User: How can an antibody grip a loop-rich site where exposed tyrosines sit among charged side chains, so that covering the rings also means accommodating the charges? My target is a bacterial acetyltransferase.

Target sequence: MTNFIHPSVNLSMVDVGLGIYIQESVIVQASAKLCNNCSIHIGALVAHESVIGESTFIAHAASISGCCEVGSCCFIGTNSTILPRIKIGNYVTIGAGCVVINDIPDYAVVVGNPGKIIRYNKF

Starting antibody Fv: VH: QVQLVQSGAEVKKPGASVKVSCKASGYNFTKSIVHWVRQAPGQGLEWMGRIMPKYGITKYAPRLQDRVTMTRDTSTSTVYMELSSLRSEDTAVYYCASTLPLDEYWGQGTTVTVSS VL: DVVMTQSPLSLPVTLGQPASISCKSSQSSGRYSGPITLNWFQQRPGQSPRRLIYQGSNRDPGVPDRFSGSGSGTDFTLKISRVEAEDVGVYYCLQHYFGENLFGQGTRLEIK

Folding the sequences together gives this model.
């Protein structure tokens, strides 16, 4: 599997998996971990020591604060904000513009500021 | 009705490997998360890891990650847990447990005995 | 490491009396793991575990209303308002944390 990372992005201090797709102007801070097949879209931030699970999609301008863990197969919506030390489960959807202030269980769909669970994904 | 049916009991020697199966029926296998949990005789529950069957995505407990492998076969709705380099302390009942958005189901358990 | 600590580890109870089981997270420095990540399980003798309570306080279908869960932050409680003979078994709390499941040590409930 091959990574496709825009040249503007510096990952020298990041633990990077395979199959990663990263668009321009993304910032990933030191000691973060990007697991396989993550997609990180234009202008998103992944702060220090945060872990992004396999096959998670981070939409443009989303901001993930430090020391977070985001599970696998998540969608982190455009311009959303995840506060520090937040744990997000698997198959989670975070709505655009959402501010997540609490840990989020598997399958949850979260919207608003502050983020509230409005339903669970039922694939 | 939802069922998780596990493979039968196993007796192994130290250093061998064991592969336990867990066959799901009665629900959409691919939208679940399947966990493996073991319980040594007279002891509590220990989480070993989970697999997300849709894409085969795994996460393992750090203590076991060098010895455990979880796989799935979507055509038979079956997950597998393989534990290598067996030791006597691996003697336990091994459970699969499937979580759905608001529901959770457990297999009947598989006894694995490791003795010389 | 985060550890889930249950107390008591052994709980002898007279039939018809209440029982209370505590579960505490050792979660460090201001992290919030809250009731949304906390489940309670029952394991009757010779059986697989069964979830009783999810997300801190919601009963699974078929769980009698004498079972209730409560708590927030790092401290959680399972209560049985009136213990019946069928309640004998081991009770575990479980917290979902950083993609892992963290079980308490278990509380063995027995009839005096």

Model: It needs nonpolar surface for the rings and suitable partners for any polar groups it buries. In the starting model, H:Ile33 lies against Tyr91 and Tyr107, H:Met52 covers Ser72, Cys73, Asn90 and Tyr91, and light-chain aromatics meet Lys87. H: and L: mark the antibody's heavy and light chains, each numbered sequentially, and unprefixed residues belong to the target.

All structures and outcomes here are computed predictions, with no experimental test behind them. Each mutant is compared with the baseline, the best design up to that point.

User: What does H:R50T do?

Model: It ranks far worse. H:Arg50, in CDR-H2, only grazes Ser72 and Asn90, and threonine makes no steady target contact. Such light contacts hardly explain so large a drop; the long arginine may also support the surrounding antibody loops.

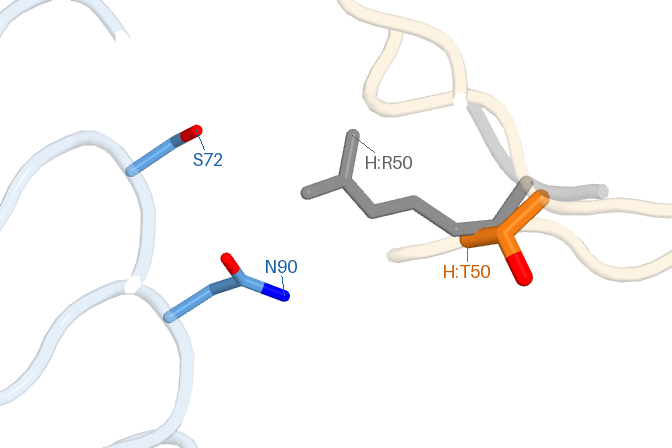
H:R50T near Ser72 and Asn90, with the old side chain gray, the new one orange and target residues blue. Dashes in these pictures mark polar contacts in a single prediction; the text follows the consensus of the predictions, so the two can differ.

User: And L:Y32W, in CDR-L1?

Model: This swap is predicted to be strongly deleterious. L:Tyr32 brushes Asn102 and Asp103, whereas the tryptophan mutant cannot be placed on the target with confidence. The broader indole may not fit, though there is no reliable structure to confirm that.

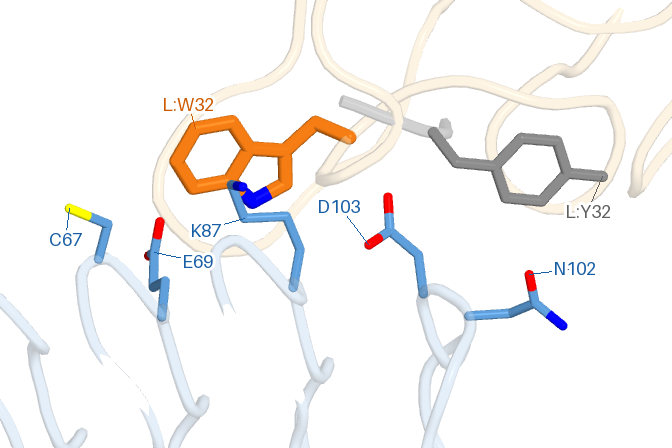
L:Y32W laid onto the baseline pose, with Cys67, Glu69, Lys87, Asn102 and Asp103.

User: How does H:S32H fare?

Model: It ranks much worse. H:Ser32 sits in CDR-H1, just within reach of Tyr91 and Tyr107, and with histidine the binding arrangement becomes uncertain. A ring replacing a small hydroxyl side chain could crowd the loop that presents H:Ile33 to those tyrosines.

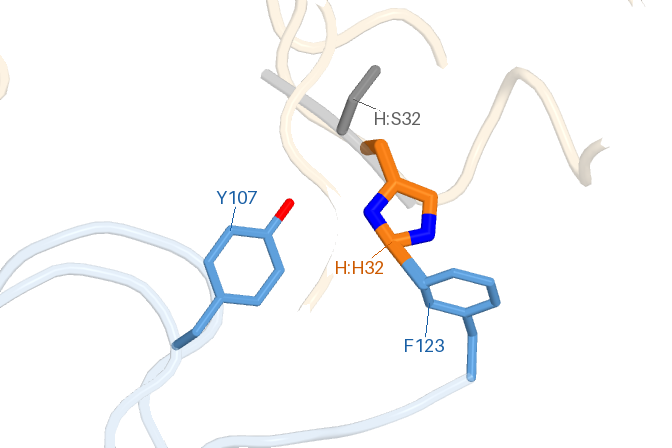
H:S32H with Tyr107 and Phe123.

User: What about L:F98L?

Model: The prediction is strongly deleterious. L:Phe98, in CDR-L3, rests against Glu69 and Lys87, while the leucine version yields no dependable complex. Both residues are hydrophobic, so the flat ring probably matters, perhaps as a broad surface for the carbon stems of those charged side chains.

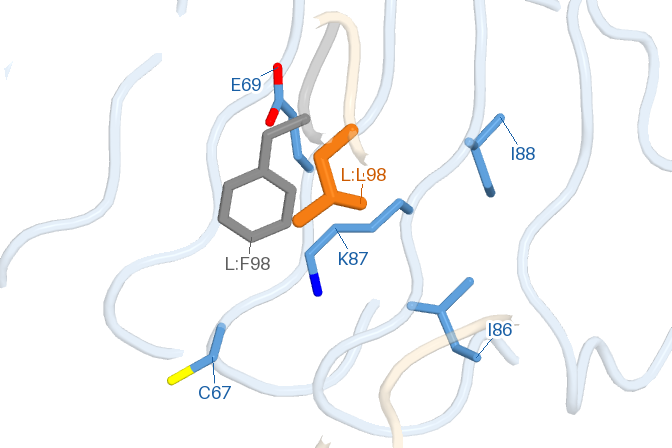
L:F98L laid onto the baseline pose, with Cys67, Glu69, Ile86, Lys87 and Ile88.

User: What happens with L:Y32R?

Model: It is predicted to be neutral, so the starting design remains the baseline. Tyrosine's light touch on Asn102 and Asp103 becomes a light touch on Asp103 alone, with no salt bridge evident. The position evidently needs no ring, and flexible arginine may adapt where rigid tryptophan cannot.

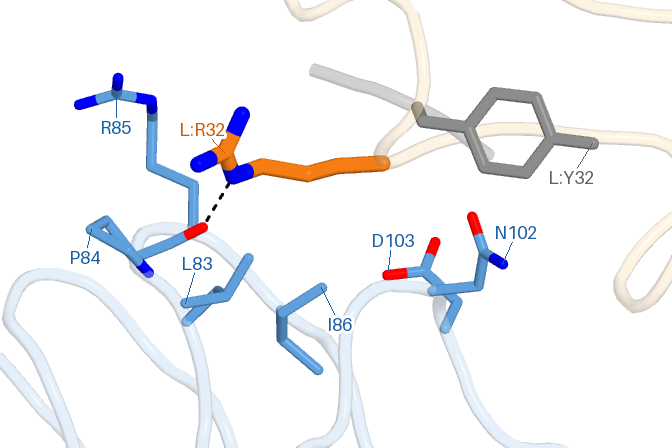
L:Y32R with Leu83, Pro84, Arg85, Ile86, Asn102 and Asp103.

User: And L:P35A?

Model: This mutant ranks better and becomes the baseline. Neither proline nor alanine at this CDR-L1 position keeps a steady target contact, so direct interactions don't explain the gain. Removing proline's backbone constraint might let the loop settle more comfortably.

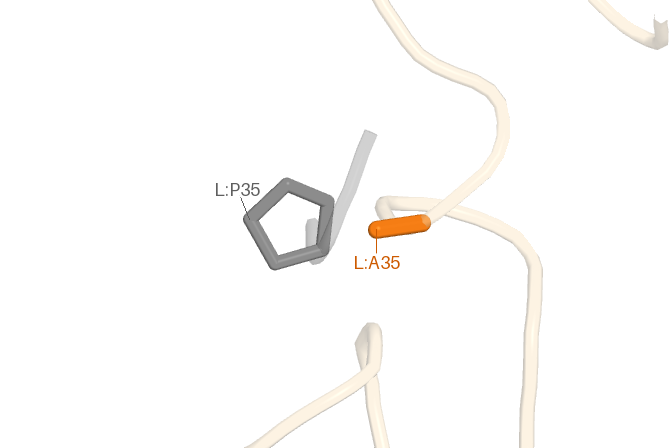
L:P35A, with no target residue close enough to be drawn.

User: What is the effect of H:I57V?

Model: It ranks worse and is dropped. H:Ile57, in CDR-H2, leans on both Glu54 and Ser72, but valine reaches only Glu54. Both side chains branch at the beta carbon, so isoleucine's extra length is the likely advantage.

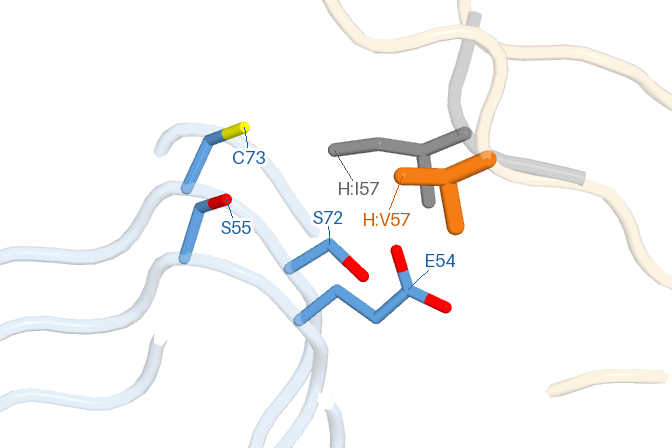
H:I57V with Glu54, Ser55, Ser72 and Cys73.

User: How about H:Y55N, in the same loop?

Model: That swap is predicted to be highly deleterious. The H:Tyr55 ring lies against Cys73, while asparagine merely skims Glu54 and Ser72. H:Met52 also loses Cys73, H:Ile33 loses Asn90, and H:Asn28 loses its hydrogen bond to the Phe123 backbone.

New contacts with Tyr91, Tyr120 and Phe123 appear elsewhere without making up the difference. A small polar amide seems a poor substitute for an aromatic cover over cysteine.

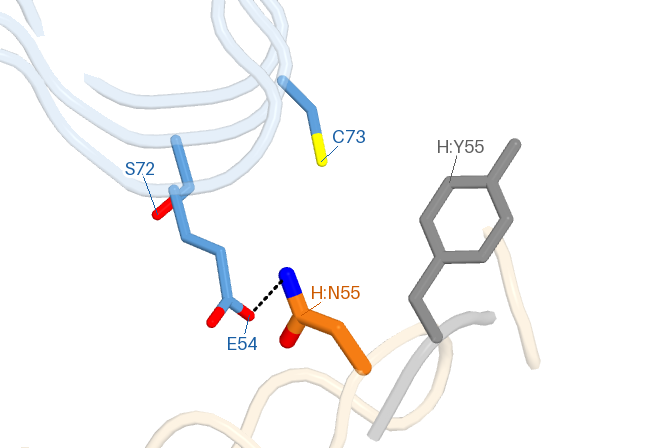
H:Y55N with Glu54, Ser72 and Cys73.

User: What does L:I36L change?

Model: The ranking is about the same, and isoleucine stays. This CDR-L1 residue keeps Pro105 while trading Asp103 for Ile117. L:Thr37 gains contact with Pro105, L:Tyr97 with Lys87 and L:Phe98 with Val70, but L:Gly99 loses its backbone hydrogen bond to Glu69. These changes may offset each other, and either aliphatic shape seems to suit the proline.

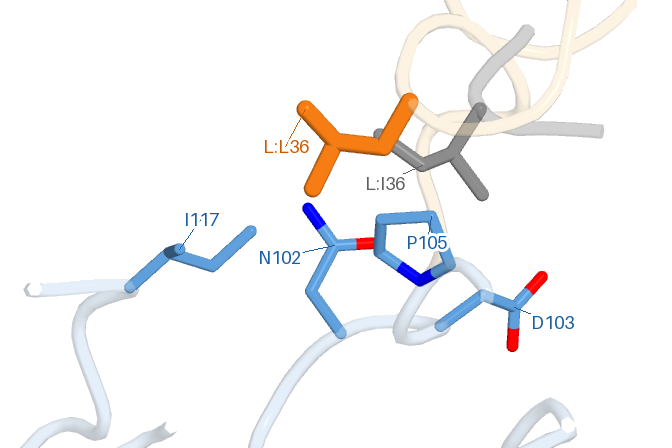
L:I36L with Asn102, Asp103, Pro105 and Ile117.

User: And H:K31I?

Model: It is predicted to be beneficial, and the baseline now carries L:P35A/H:K31I. H:Lys31, in CDR-H1, rests on Tyr91 and Phe123 and makes a backbone hydrogen bond to Tyr107. Isoleucine keeps that bond and Phe123 but gives up Tyr91, and the H:Asn28 bond to Phe123 disappears. A nonpolar side chain may suit the phenyl ring in this setting, but the contacts alone show no clear gain.

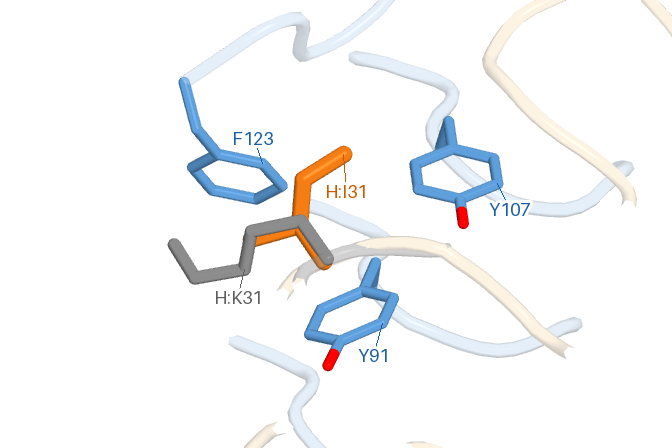
H:K31I with Tyr91, Tyr107 and Phe123.

User: How does H:R50L turn out?

Model: It ranks far worse. Arginine's faint contacts with Ser72 and Asn90 give way to leucine against Tyr91, and the antibody shifts on the target. With threonine and leucine both faring badly, arginine's length or charged, hydrogen-bonding tip may help maintain the original arrangement.

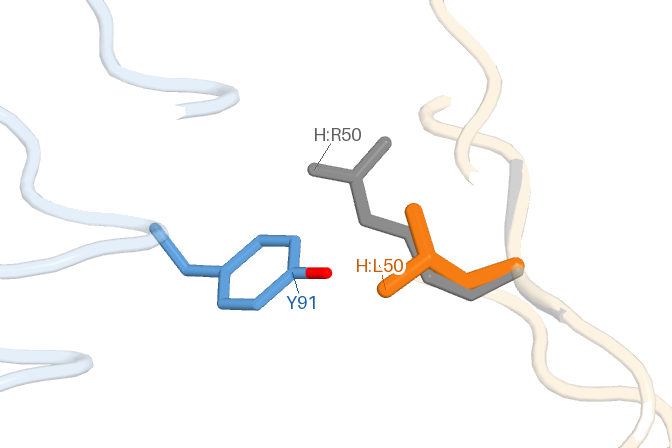
H:R50L with Tyr91, the old binder laid onto the new pose.

User: What about L:S29D?

Model: The swap is predicted to be neutral and is not kept. L:Ser29, in CDR-L1, has no lasting target contact, while the aspartate mutant forms a backbone hydrogen bond with Arg85. No salt bridge is evident despite the opposite charges, and a bond that merely replaces one with water may add little.

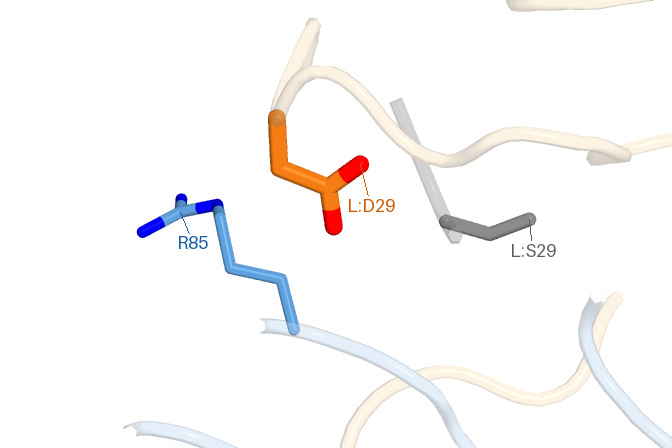
L:S29D with Arg85, the old binder laid onto the new pose.

User: And H:P101G, in CDR-H3?

Model: This mutant ranks better, so the swap joins the baseline. Proline sits against Tyr107 and Lys122, whereas glycine only brushes those residues, Tyr120 and Asn121. However, neighbouring H:Leu100 now settles onto Tyr107 and Lys122, and H:Ile33 gains a backbone hydrogen bond to Tyr107. Glycine's small size and backbone freedom plausibly let other residues fit more closely.

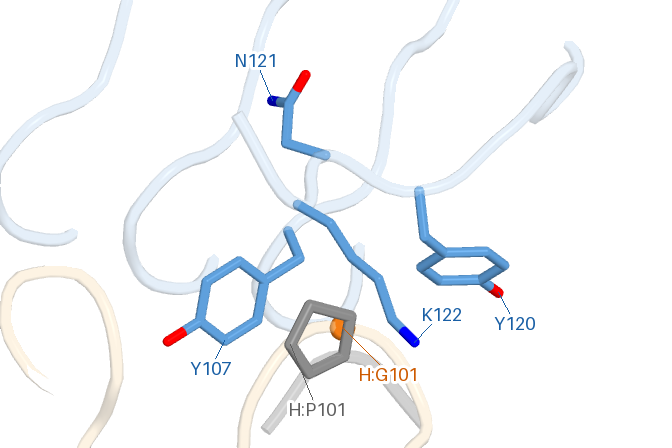
H:P101G with Tyr107, Tyr120, Asn121 and Lys122.

User: What happens on restoring lysine with H:I31K?

Model: The ranking is essentially unchanged, and isoleucine is retained. Lysine keeps Phe123 and the backbone bond to Tyr107, exchanging Lys122 for Tyr91. Elsewhere, L:Ser33 loses its hydrogen bonds to Asp103, and L:Arg31 meets Ile86 while approaching the like-charged Arg85. Isoleucine's earlier advantage may therefore depend on context, fading once H:Gly101 is present.

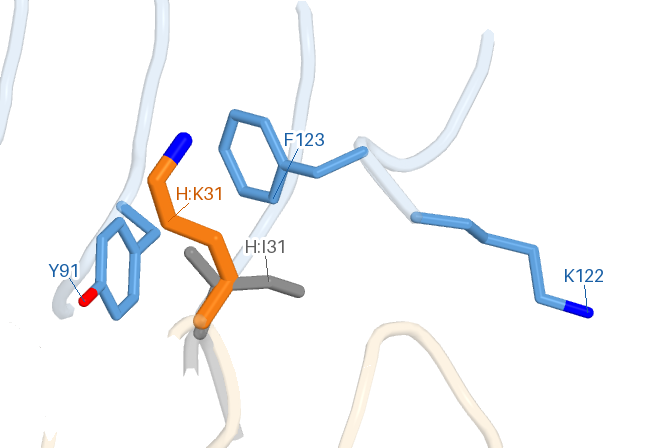
H:I31K with Tyr91, Lys122 and Phe123.

User: And H:N28L?

Model: It is predicted to be severely deleterious. H:Asn28, in CDR-H1, makes only marginal contact with Lys122, yet leucine leaves the antibody without a reliable placement. That contact doesn't explain the drop; the polar amide might help shape the loop or suit an exposed position.

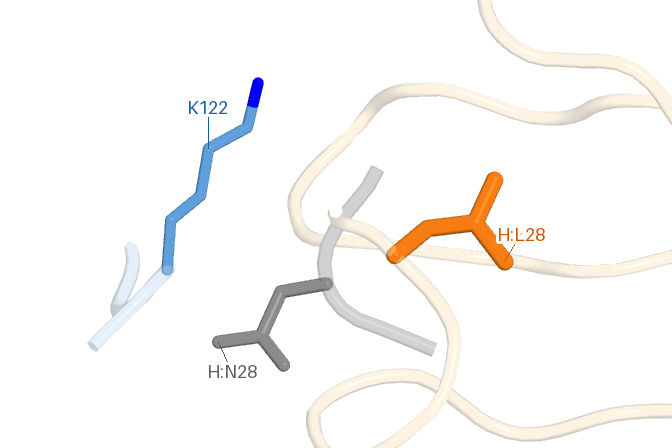
H:N28L laid onto the baseline pose, with Lys122.

User: Which design comes out best overall?

Model: The one carrying L:P35A/H:K31I/H:P101G, which ranks far better than the start and has a confidently predicted interface.

Its sequence is: VH: QVQLVQSGAEVKKPGASVKVSCKASGYNFTISIVHWVRQAPGQGLEWMGRIMPKYGITKYAPRLQDRVTMTRDTSTSTVYMELSSLRSEDTAVYYCASTLGLDEYWGQGTTVTVSS VL: DVVMTQSPLSLPVTLGQPASISCKSSQSSGRYSGAITLNWFQQRPGQSPRRLIYQGSNRDPGVPDRFSGSGSGTDFTLKISRVEAEDVGVYYCLQHYFGENLFGQGTRLEIK

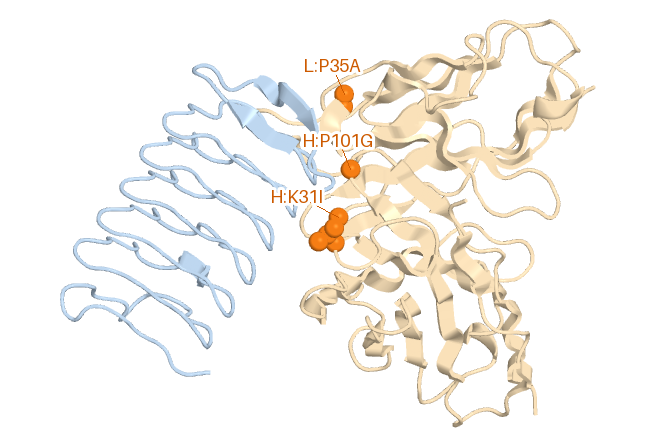
The whole final complex, with the target pale blue, the binder pale orange and side chains that differ from the start as orange spheres.

User: So what does this target want from a binder?

Model: The predictions favor nonpolar cover around Tyr91, Tyr107 and the C-terminal residues, supplied by H:Ile31, H:Ile33, H:Leu100 and H:Leu102, though lysine also serves at H:31. Backbone hydrogen bonds from H:Ile31, H:Ile33 and H:Thr99 anchor Tyr107. Around Ser72 and Cys73, H:Met52 provides flexible packing, and the preference is for a ring at H:55 and isoleucine's reach at H:57.

On the light chain, the models favor the aromatics L:Tyr97 and L:Phe98 against Lys87 and Glu69, and an aliphatic residue at L:36 over Pro105. Polar partners complete the final interface: H:Asp103 forms a salt bridge with Lys122, L:Ser33 bonds to Asp103, and L:Gln55 to Tyr120. Several of these residues were never swapped, so their importance rests on the modelled contacts alone.

Glycine at H:101 and alanine at L:35 are favored over proline. The predictions argue against added bulk at H:32, tryptophan at L:32, and smaller side chains at H:55, H:57 or L:98. They also favor keeping H:Arg50 and H:Asn28, which touch the target only lightly yet prove costly to replace.